# Designing a minibinder against a VRR-Nuc domain protein

The target is a VRR-Nuc domain protein, possibly one domain of a longer chain. The site is a mostly helical surface that mixes nonpolar and charged side chains.

Target sequence: MNMITADLTRAEQAREKFILAWSEKELQDHIVGVARALGFMAYHTHDSRRSEPGYPDLHLVHPVRGVSLFRELKSHKGRISPDQRKWGAALTAAGFDFDYWRPADVVSGRFLAELQGKGTR

Starting binder, 66 residues: RRPRLSPEDRELYAEFARWAVRNRDRLIRLGYVSPDYEFEGEEPFARALLGYAAAVREFDRSLRRP

This is the structural model for those sequences.
Amino acid sequence: MNMITADLTRAEQAREKFILAWSEKELQDHIVGVARALGFMAYHTHDSRRSEPGYPDLHLVHPVRGVSLFRELKSHKGRISPDQRKWGAALTAAGFDFDYWRPADVVSGRFLAELQGKGTR
Amino acid sequence: RRPRLSPEDRELYAEFARWAVRNRDRLIRLGYVSPDYEFEGEEPFARALLGYAAAVREFDRSLRRP
């Protein structure tokens, strides 16, 4: 494992650094673009001041597969607010598919796996 | 990201961005990015591709081809 990490090319190492440095906006742009390419409809707020505090930033719906995802987007080190935590817990308890996505989830491939239905909830 | 990236990393990203533009039609045909998604310049296009490890590996191979 450590030898594989030490053998990553400069391009692969740079990729990780660039993605982990993404702002929420940059993460959102990437996620929405990929999701739409996979057949999802994407809703995201344009003005959070007019939204209920803590409501998830993103709702993805795949009308053919019948999949609905609520996701709160965070930068790599972004904090989760108490309002975000409350909304997340409520959505989960109500049976909705809710989670957080960070740039690390793009690096690892977790984000893509969840879009393709390979993540369990 | 400028504050946390070395000059070498920034130069490599700039080269990746130029490579992505040169290969835009092929990368779209391969399904890396949607043809329906409008990008405002080279940076947003490169950013979208950066999320695909396979695209970055293809770029890396292009640097090493004889």
């Amino acid at each position: 494992m450590n030898m594989i990490t030490a053998d990553l090319t400069r391009a692969e190492q740079a990729r990780e650094k660039f993605i982990l440095a993404w702002s929420e906006k940059e993460l959102q742009d990437h996620i929405v673009g990929v999701a739409r390419a996979l057949g999802f409809m994407a809703y995201h707020t344009h003005d959070s001041r007019r939204s209920e505090p803590g409501y998830p930033d993103l709702h993805l719906v795949h009308p053919v597969r019948g999949v609905s995802l609520f996701r709160e987007l965070k930068s790599h080190k972004g904090r989760i607010s108490p309002d975000q935590r409350k909304w997340g817990a409520a959505l989960t308890a109500a049976g909705f598919d809710f989670d957080y996505w960070r740039p690390a989830d793009v690096v690892s491939g977790r984000f893509l796996a969840e879009l393709q239905g390979k993540g369990t909830r | 990201r400028r504050p946390r990236l070395s000059p070498e990393d920034r130069e490599l990203y700039a080269e990746f961005a130029r490579w992505a533009v040169r290969n835009r039609d092929r990368l779209i045909r391969l399904g890396y990015v949607s043809p329906d998604y409008e990008f405002e310049g080279e940076e947003p296009f490169a950013r979208a591709l950066l999320g695909y490890a396979a695209a970055v590996r293809e770029f890396d191979r292009s640097l090493r081809r004889p």

All structures and outcomes here come from computation, not experiment. Each design makes one replacement in the working design, the best binder so far, which at first is the starting sequence.

## R47H

Would R47H be preferred over the starting design for engaging the target?

Prediction: Yes, it binds better. In helix 2, binder R47 rests against target W22 and E26 and forms salt bridges with E26 and D29. Histidine gives up the bridges but keeps the packing, adds contact with target H30, and hydrogen-bonds to H30 and the E26 backbone. A compact polar ring seems to suit this spot better than a long charged chain. R47H enters the working design.

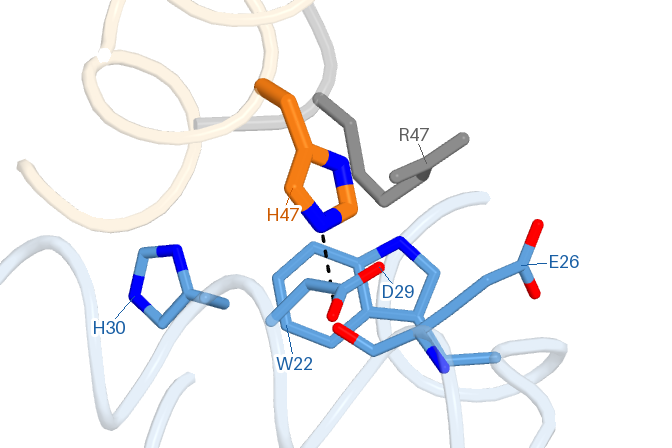
R47H near target W22, E26, D29 and H30, with the old side chain gray, the new one orange and target residues blue. Each close-up shows one of several predicted models, with close polar atoms joined by dashes; some don't hold up in repeat predictions, and the text doesn't count them.

## R57N

If R57N were adopted, would it be worth keeping?

Prediction: No, binding declines. Binder R57, in helix 3, forms a salt bridge with target E12. Asparagine still touches and hydrogen-bonds to E12, but its neutral amide probably cannot make up for the charge pair. Elsewhere, binder D9 loses its bridge to target R10, and binder F59 its contact with A11. R57 stays.

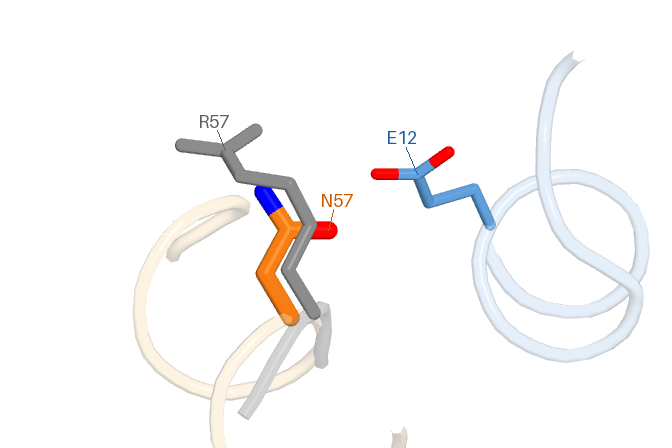
R57N beside target E12.

## Y13F

Does Y13F tighten or loosen the modelled complex?

Prediction: It loosens the complex. Binder Y13, in helix 1, lies against target F18, and so does phenylalanine. Only the hydroxyl is removed, and the contacts do not show why that matters. Y13 stays.

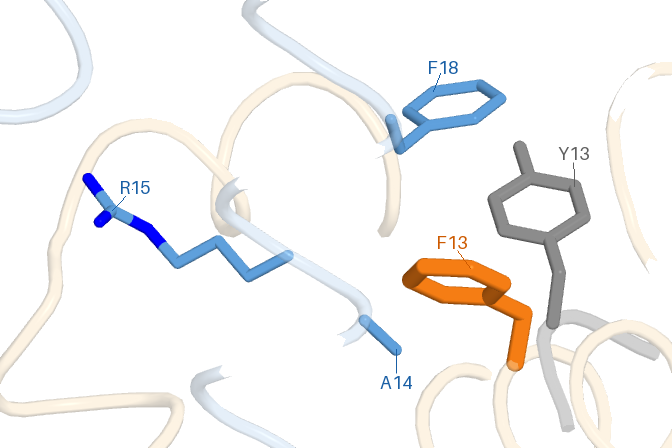
Y13F near target A14, R15 and F18.

## Y52L

Is Y52L likely to harm binding?

Prediction: Yes, it is likely harmful. Y52, in a binder loop, packs against target L112, whereas leucine only grazes L112 and R15. Binder S34 also loses contact with target A37. Leucine is hydrophobic but apparently lacks the ring's reach, so Y52 stays.

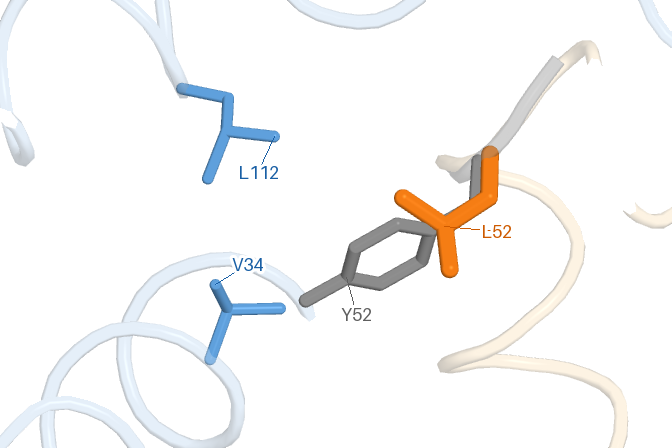
Y52L near target V34 and L112.

## H47W

Is H47W worse at binding than the working design?

Prediction: Yes, far worse, with no reliable placement of the binder. Binder H47 fits against target W22, E26 and H30. Tryptophan's double ring may be too bulky there, and it cannot bend away as arginine can. H47 stays.

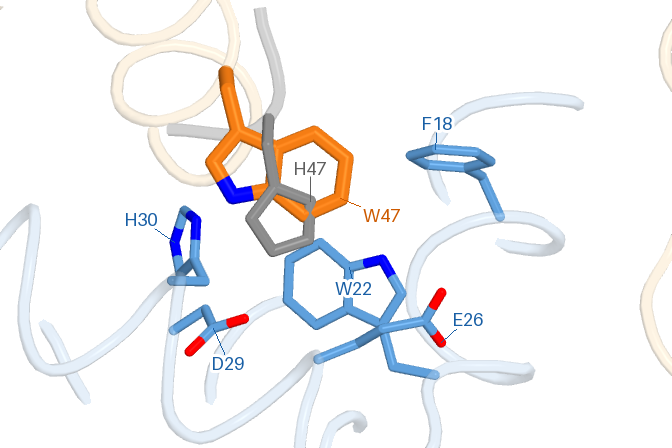
H47W among target F18, W22, E26, D29 and H30.

## R2Y

Compared with the working design, does R2Y improve binding?

Prediction: No, binding is on a par. In the binder's N-terminal loop, R2 pairs with target E26; tyrosine instead touches and hydrogen-bonds to W22. Binder R4 takes over the E26 salt bridge, which may offset the loss, and bonds to the target A21 backbone. Binder S34 also gains a backbone hydrogen bond with target A37. With no net gain, R2 stays.

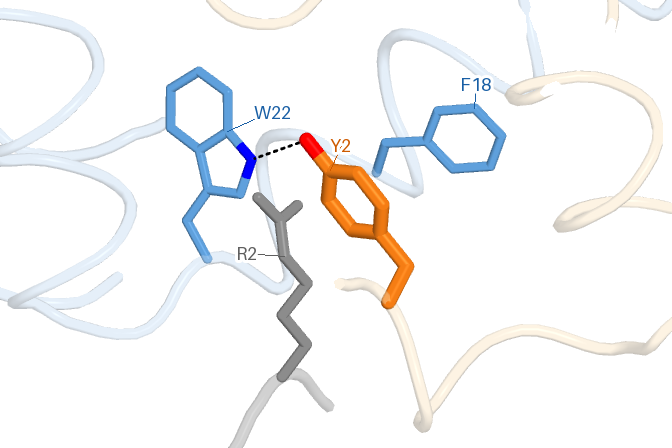
R2Y near target F18 and W22, with the old binder laid onto the new pose.

## H47I

Would H47I be preferred over the working design?

Prediction: No, it binds far worse, and the model cannot settle on a pose. Isoleucine is branched and nonpolar, unable to reproduce the side-chain hydrogen bond from binder H47 to the target E26 backbone. Taken with arginine and tryptophan, this suggests that both polarity and shape matter here. H47 stays.

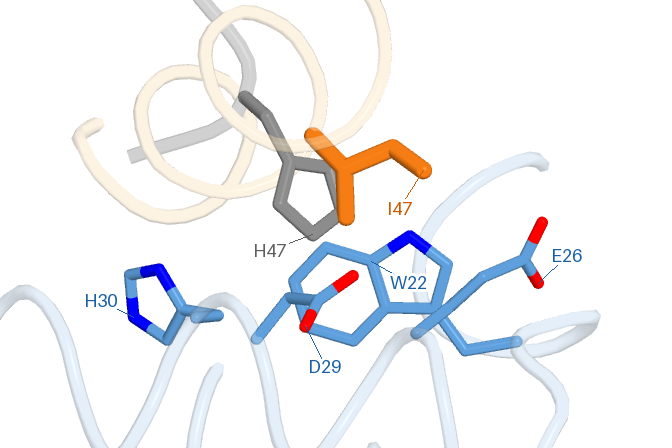
H47I near target W22, E26, D29 and H30.

## S34E

Would S34E be worth keeping for binding purposes?

Prediction: Not especially; binding barely changes. Binder loop residue S34 touches target A37, while glutamate touches neighbouring L38 instead. One contact replaces another and the charge finds no partner, so S34 stays.

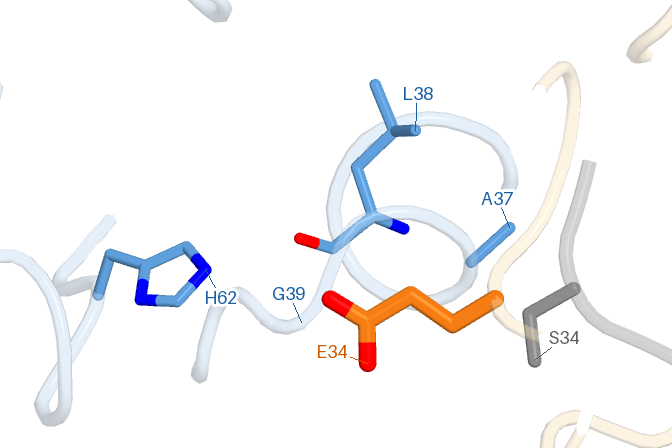
S34E near target A37 and L38, with the old binder laid onto the new pose.

## F59W

In the model, does F59W tighten or loosen the complex?

Prediction: Neither; binding is about the same. In helix 3, both rings cover target A11, whose small side chain presumably leaves room. The pose shifts, binder R4 gains contact with target A21, and binder D9 loses its salt bridge to target R10. F59 stays.

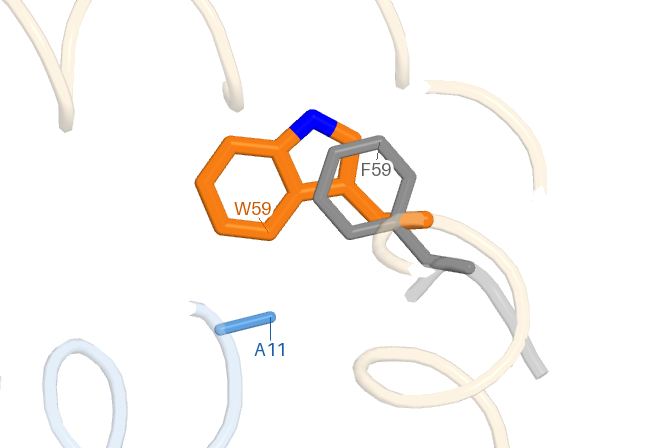
F59W beside target A11.

## F59L

Is F59L likely to be harmful to binding?

Prediction: Yes, very harmful, and the pose becomes uncertain. Binder position 59 covers target A11 with either phenylalanine or tryptophan, so leucine may lack the broad aromatic face needed to fill this space. F59 stays.

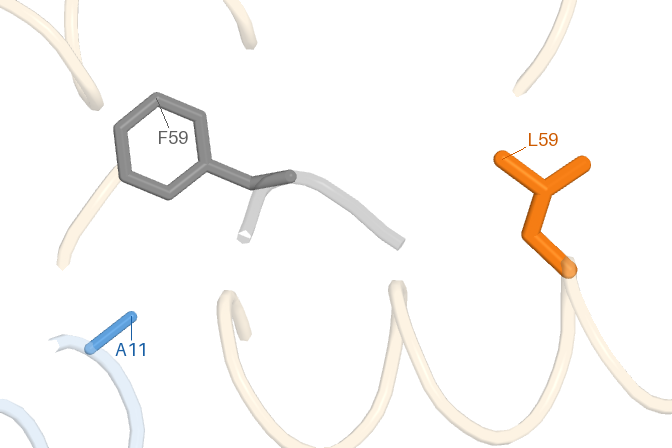
F59L beside target A11, with the variant laid onto the earlier design's pose.

## Y37E

Does Y37E bind worse than the working design?

Prediction: No, it is about equivalent. Binder loop residue Y37 leans on target R36, while glutamate only brushes G33 and R36 and forms no salt bridge. The ring's contact seems to contribute little. Y37 stays.

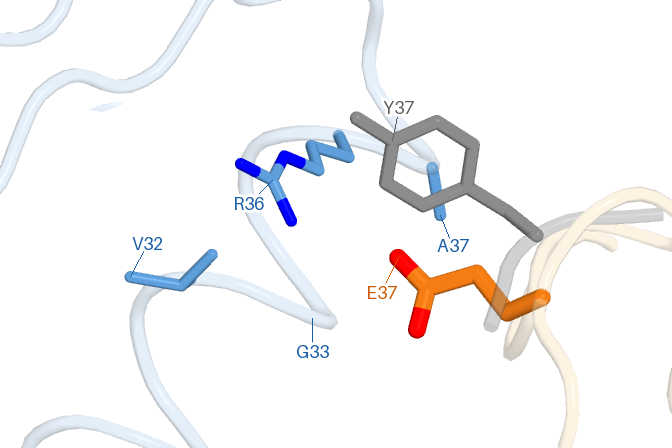
Y37E near target V32, G33, R36 and A37.

## V56R

Does V56R improve on the working design's binding?

Prediction: No, binding declines sharply, and no dependable pose emerges. Binder V56, in helix 3, nestles against target A11, E12 and R15. A long, charged arginine probably fits poorly in a space that suits a small nonpolar group. V56 stays.

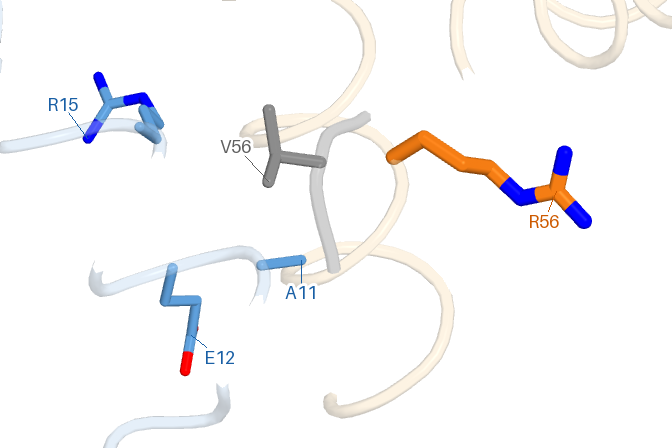
V56R near target A11, E12 and R15, with the variant laid onto the earlier design's pose.

## G51S

Would G51S be preferred for engaging the target?

Prediction: Yes, it binds better than the working design. Binder G51, in helix 2, offers only a backbone hydrogen bond to target R15. Serine keeps it, adds a hydrogen bond to H30 and touches L112. Binder H47 trades its bond to the E26 backbone for another to H30, while binder L50 stops packing against R15. The small hydroxyl side chain appears to use space that glycine leaves empty. G51S is carried forward.

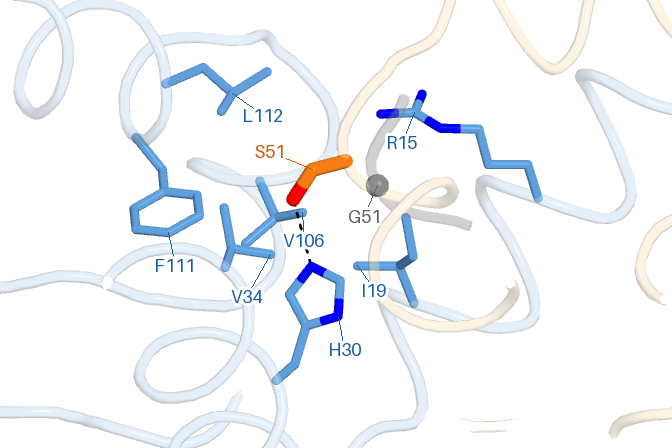
G51S among target R15, I19, H30, V34 and L112.

## R64F

If R64F were adopted, would it be worth keeping?

Prediction: Not especially; binding hardly changes. Binder R64, late in helix 3, only skims target T9, and phenylalanine finds no lasting contact. The position seems peripheral. Binder D9 loses its bridge to target R10 at no evident cost. R64 stays.

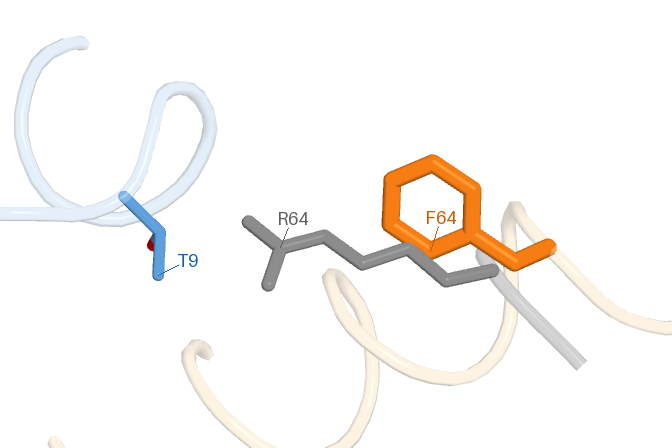
R64F near target T9.

## R4A

Does R4A tighten or loosen the computed complex?

Prediction: Neither; binding is essentially unchanged. Binder loop residue R4 touches target A21, whereas the short alanine makes no consistent contact. That interaction appears dispensable, but removing it gains nothing, so R4 stays.

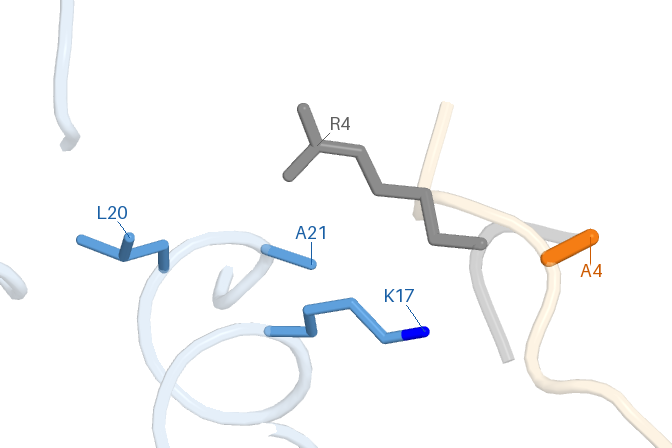
R4A near target K17, L20 and A21.

## L5P

Is L5P likely to harm binding?

Prediction: No, it is likely beneficial. In the N-terminal loop, binder L5 touches target F18, while proline touches both K17 and F18. Binder R2, P3 and D9 gain contacts with target H76, K17 and A14, respectively, although binder L50 loses F18. Proline restricts the backbone and may hold the loop in a shape that follows the target. L5P joins the working design.

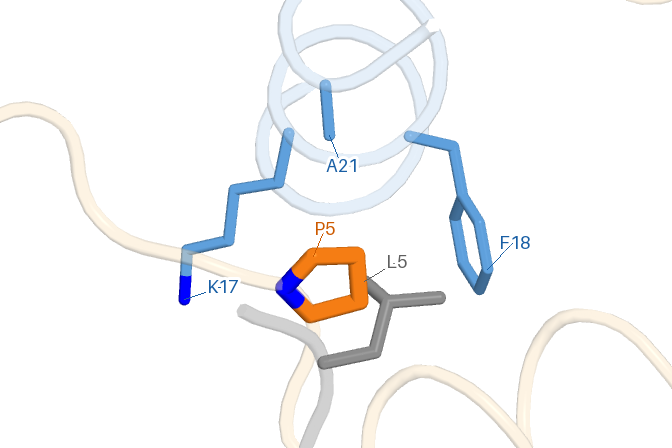
L5P near target K17, F18 and A21.

## S34L

Is S34L worse at binding than the working design?

Prediction: Yes, far worse. Binder S34 now makes a backbone-to-backbone hydrogen bond with target A37. Leucine packs against A37 and L38, but the bond disappears and the pose shifts. Since glutamate is tolerated in an earlier working design, size alone is an unlikely cause; a branched hydrophobic group may pull the loop out of place. S34 stays.

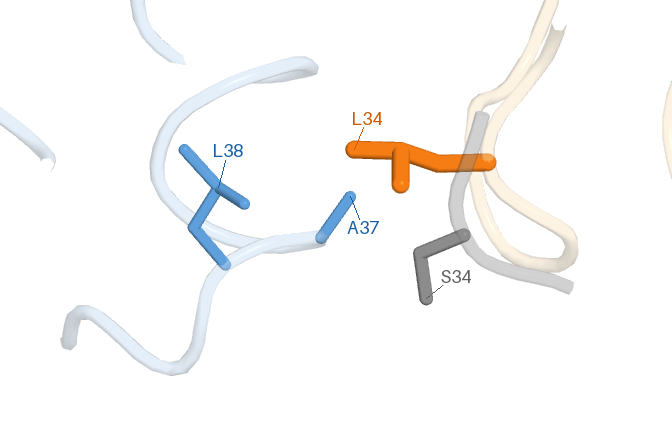
S34L near target A37 and L38, with the old binder laid onto the new pose.

## V56E

Compared with the working design, does V56E improve binding?

Prediction: No, binding declines steeply, and the binder's placement is in doubt. Glutamate could in principle pair with target R15, but it replaces valine's packing against A11, E12 and R15. With both charges faring badly at binder position 56, the likely need is a compact nonpolar side chain. V56 stays.

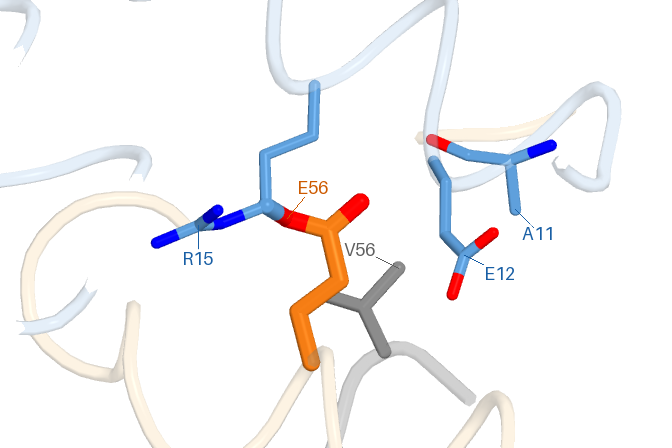
V56E near target A11, E12 and R15, with the variant laid onto the earlier design's pose.

## Y37F

Would Y37F be preferred over the working design?

Prediction: No; neither binds appreciably better. Binder Y37 now touches target R36 and A37, and phenylalanine keeps only A37. As with glutamate, this loop position seems tolerant. Y37 stays.

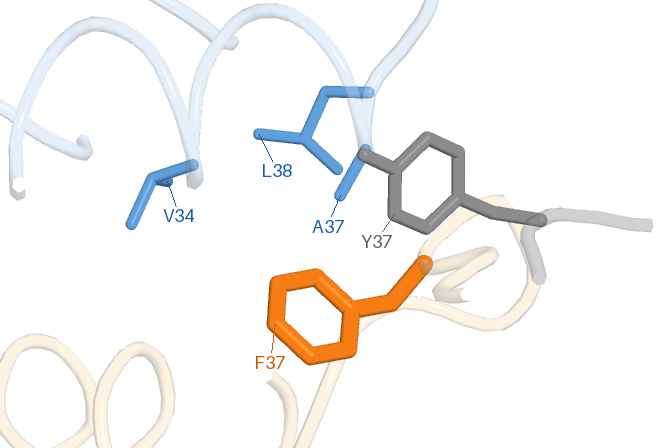
Y37F near target V34, A37 and L38, with the old binder laid onto the new pose.

## What does this target want from a binder?

The best design overall is L5P/R47H/G51S. It is predicted to bind far better than the starting design, with a confidently modelled interface.

Final sequence: RRPRPSPEDRELYAEFARWAVRNRDRLIRLGYVSPDYEFEGEEPFAHALLSYAAAVREFDRSLRRP

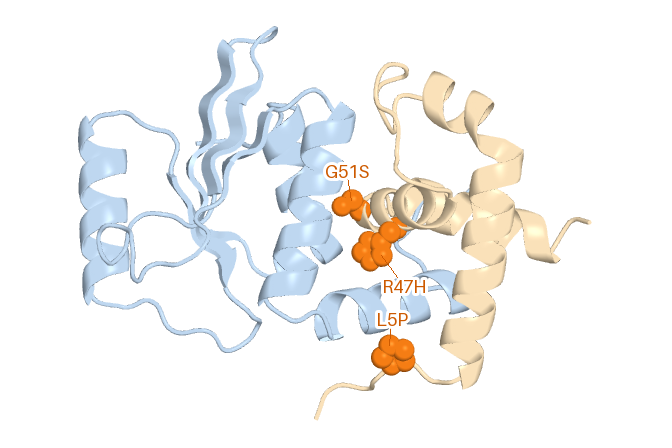
The whole final complex, with the target pale blue, the binder pale orange and side chains that differ from the start as orange spheres.

The predictions favor compact polar side chains facing target H30: histidine at binder position 47 and serine at 51, both able to hydrogen-bond. Around target A11, E12 and R15, they favor a small nonpolar valine at binder position 56, an aromatic ring at 59 and arginine at 57 to pair with E12. Against target F18, they favor proline at binder position 5 and tyrosine at 13, with another tyrosine at 52 reaching target L112.

Binder positions 2, 4, 37 and 64 tolerate the replacements tried, without benefit. The predictions argue most strongly against tryptophan or isoleucine at 47, either charge at 56, and leucine at 34 or 59, and less strongly against Y13F, Y52L and R57N.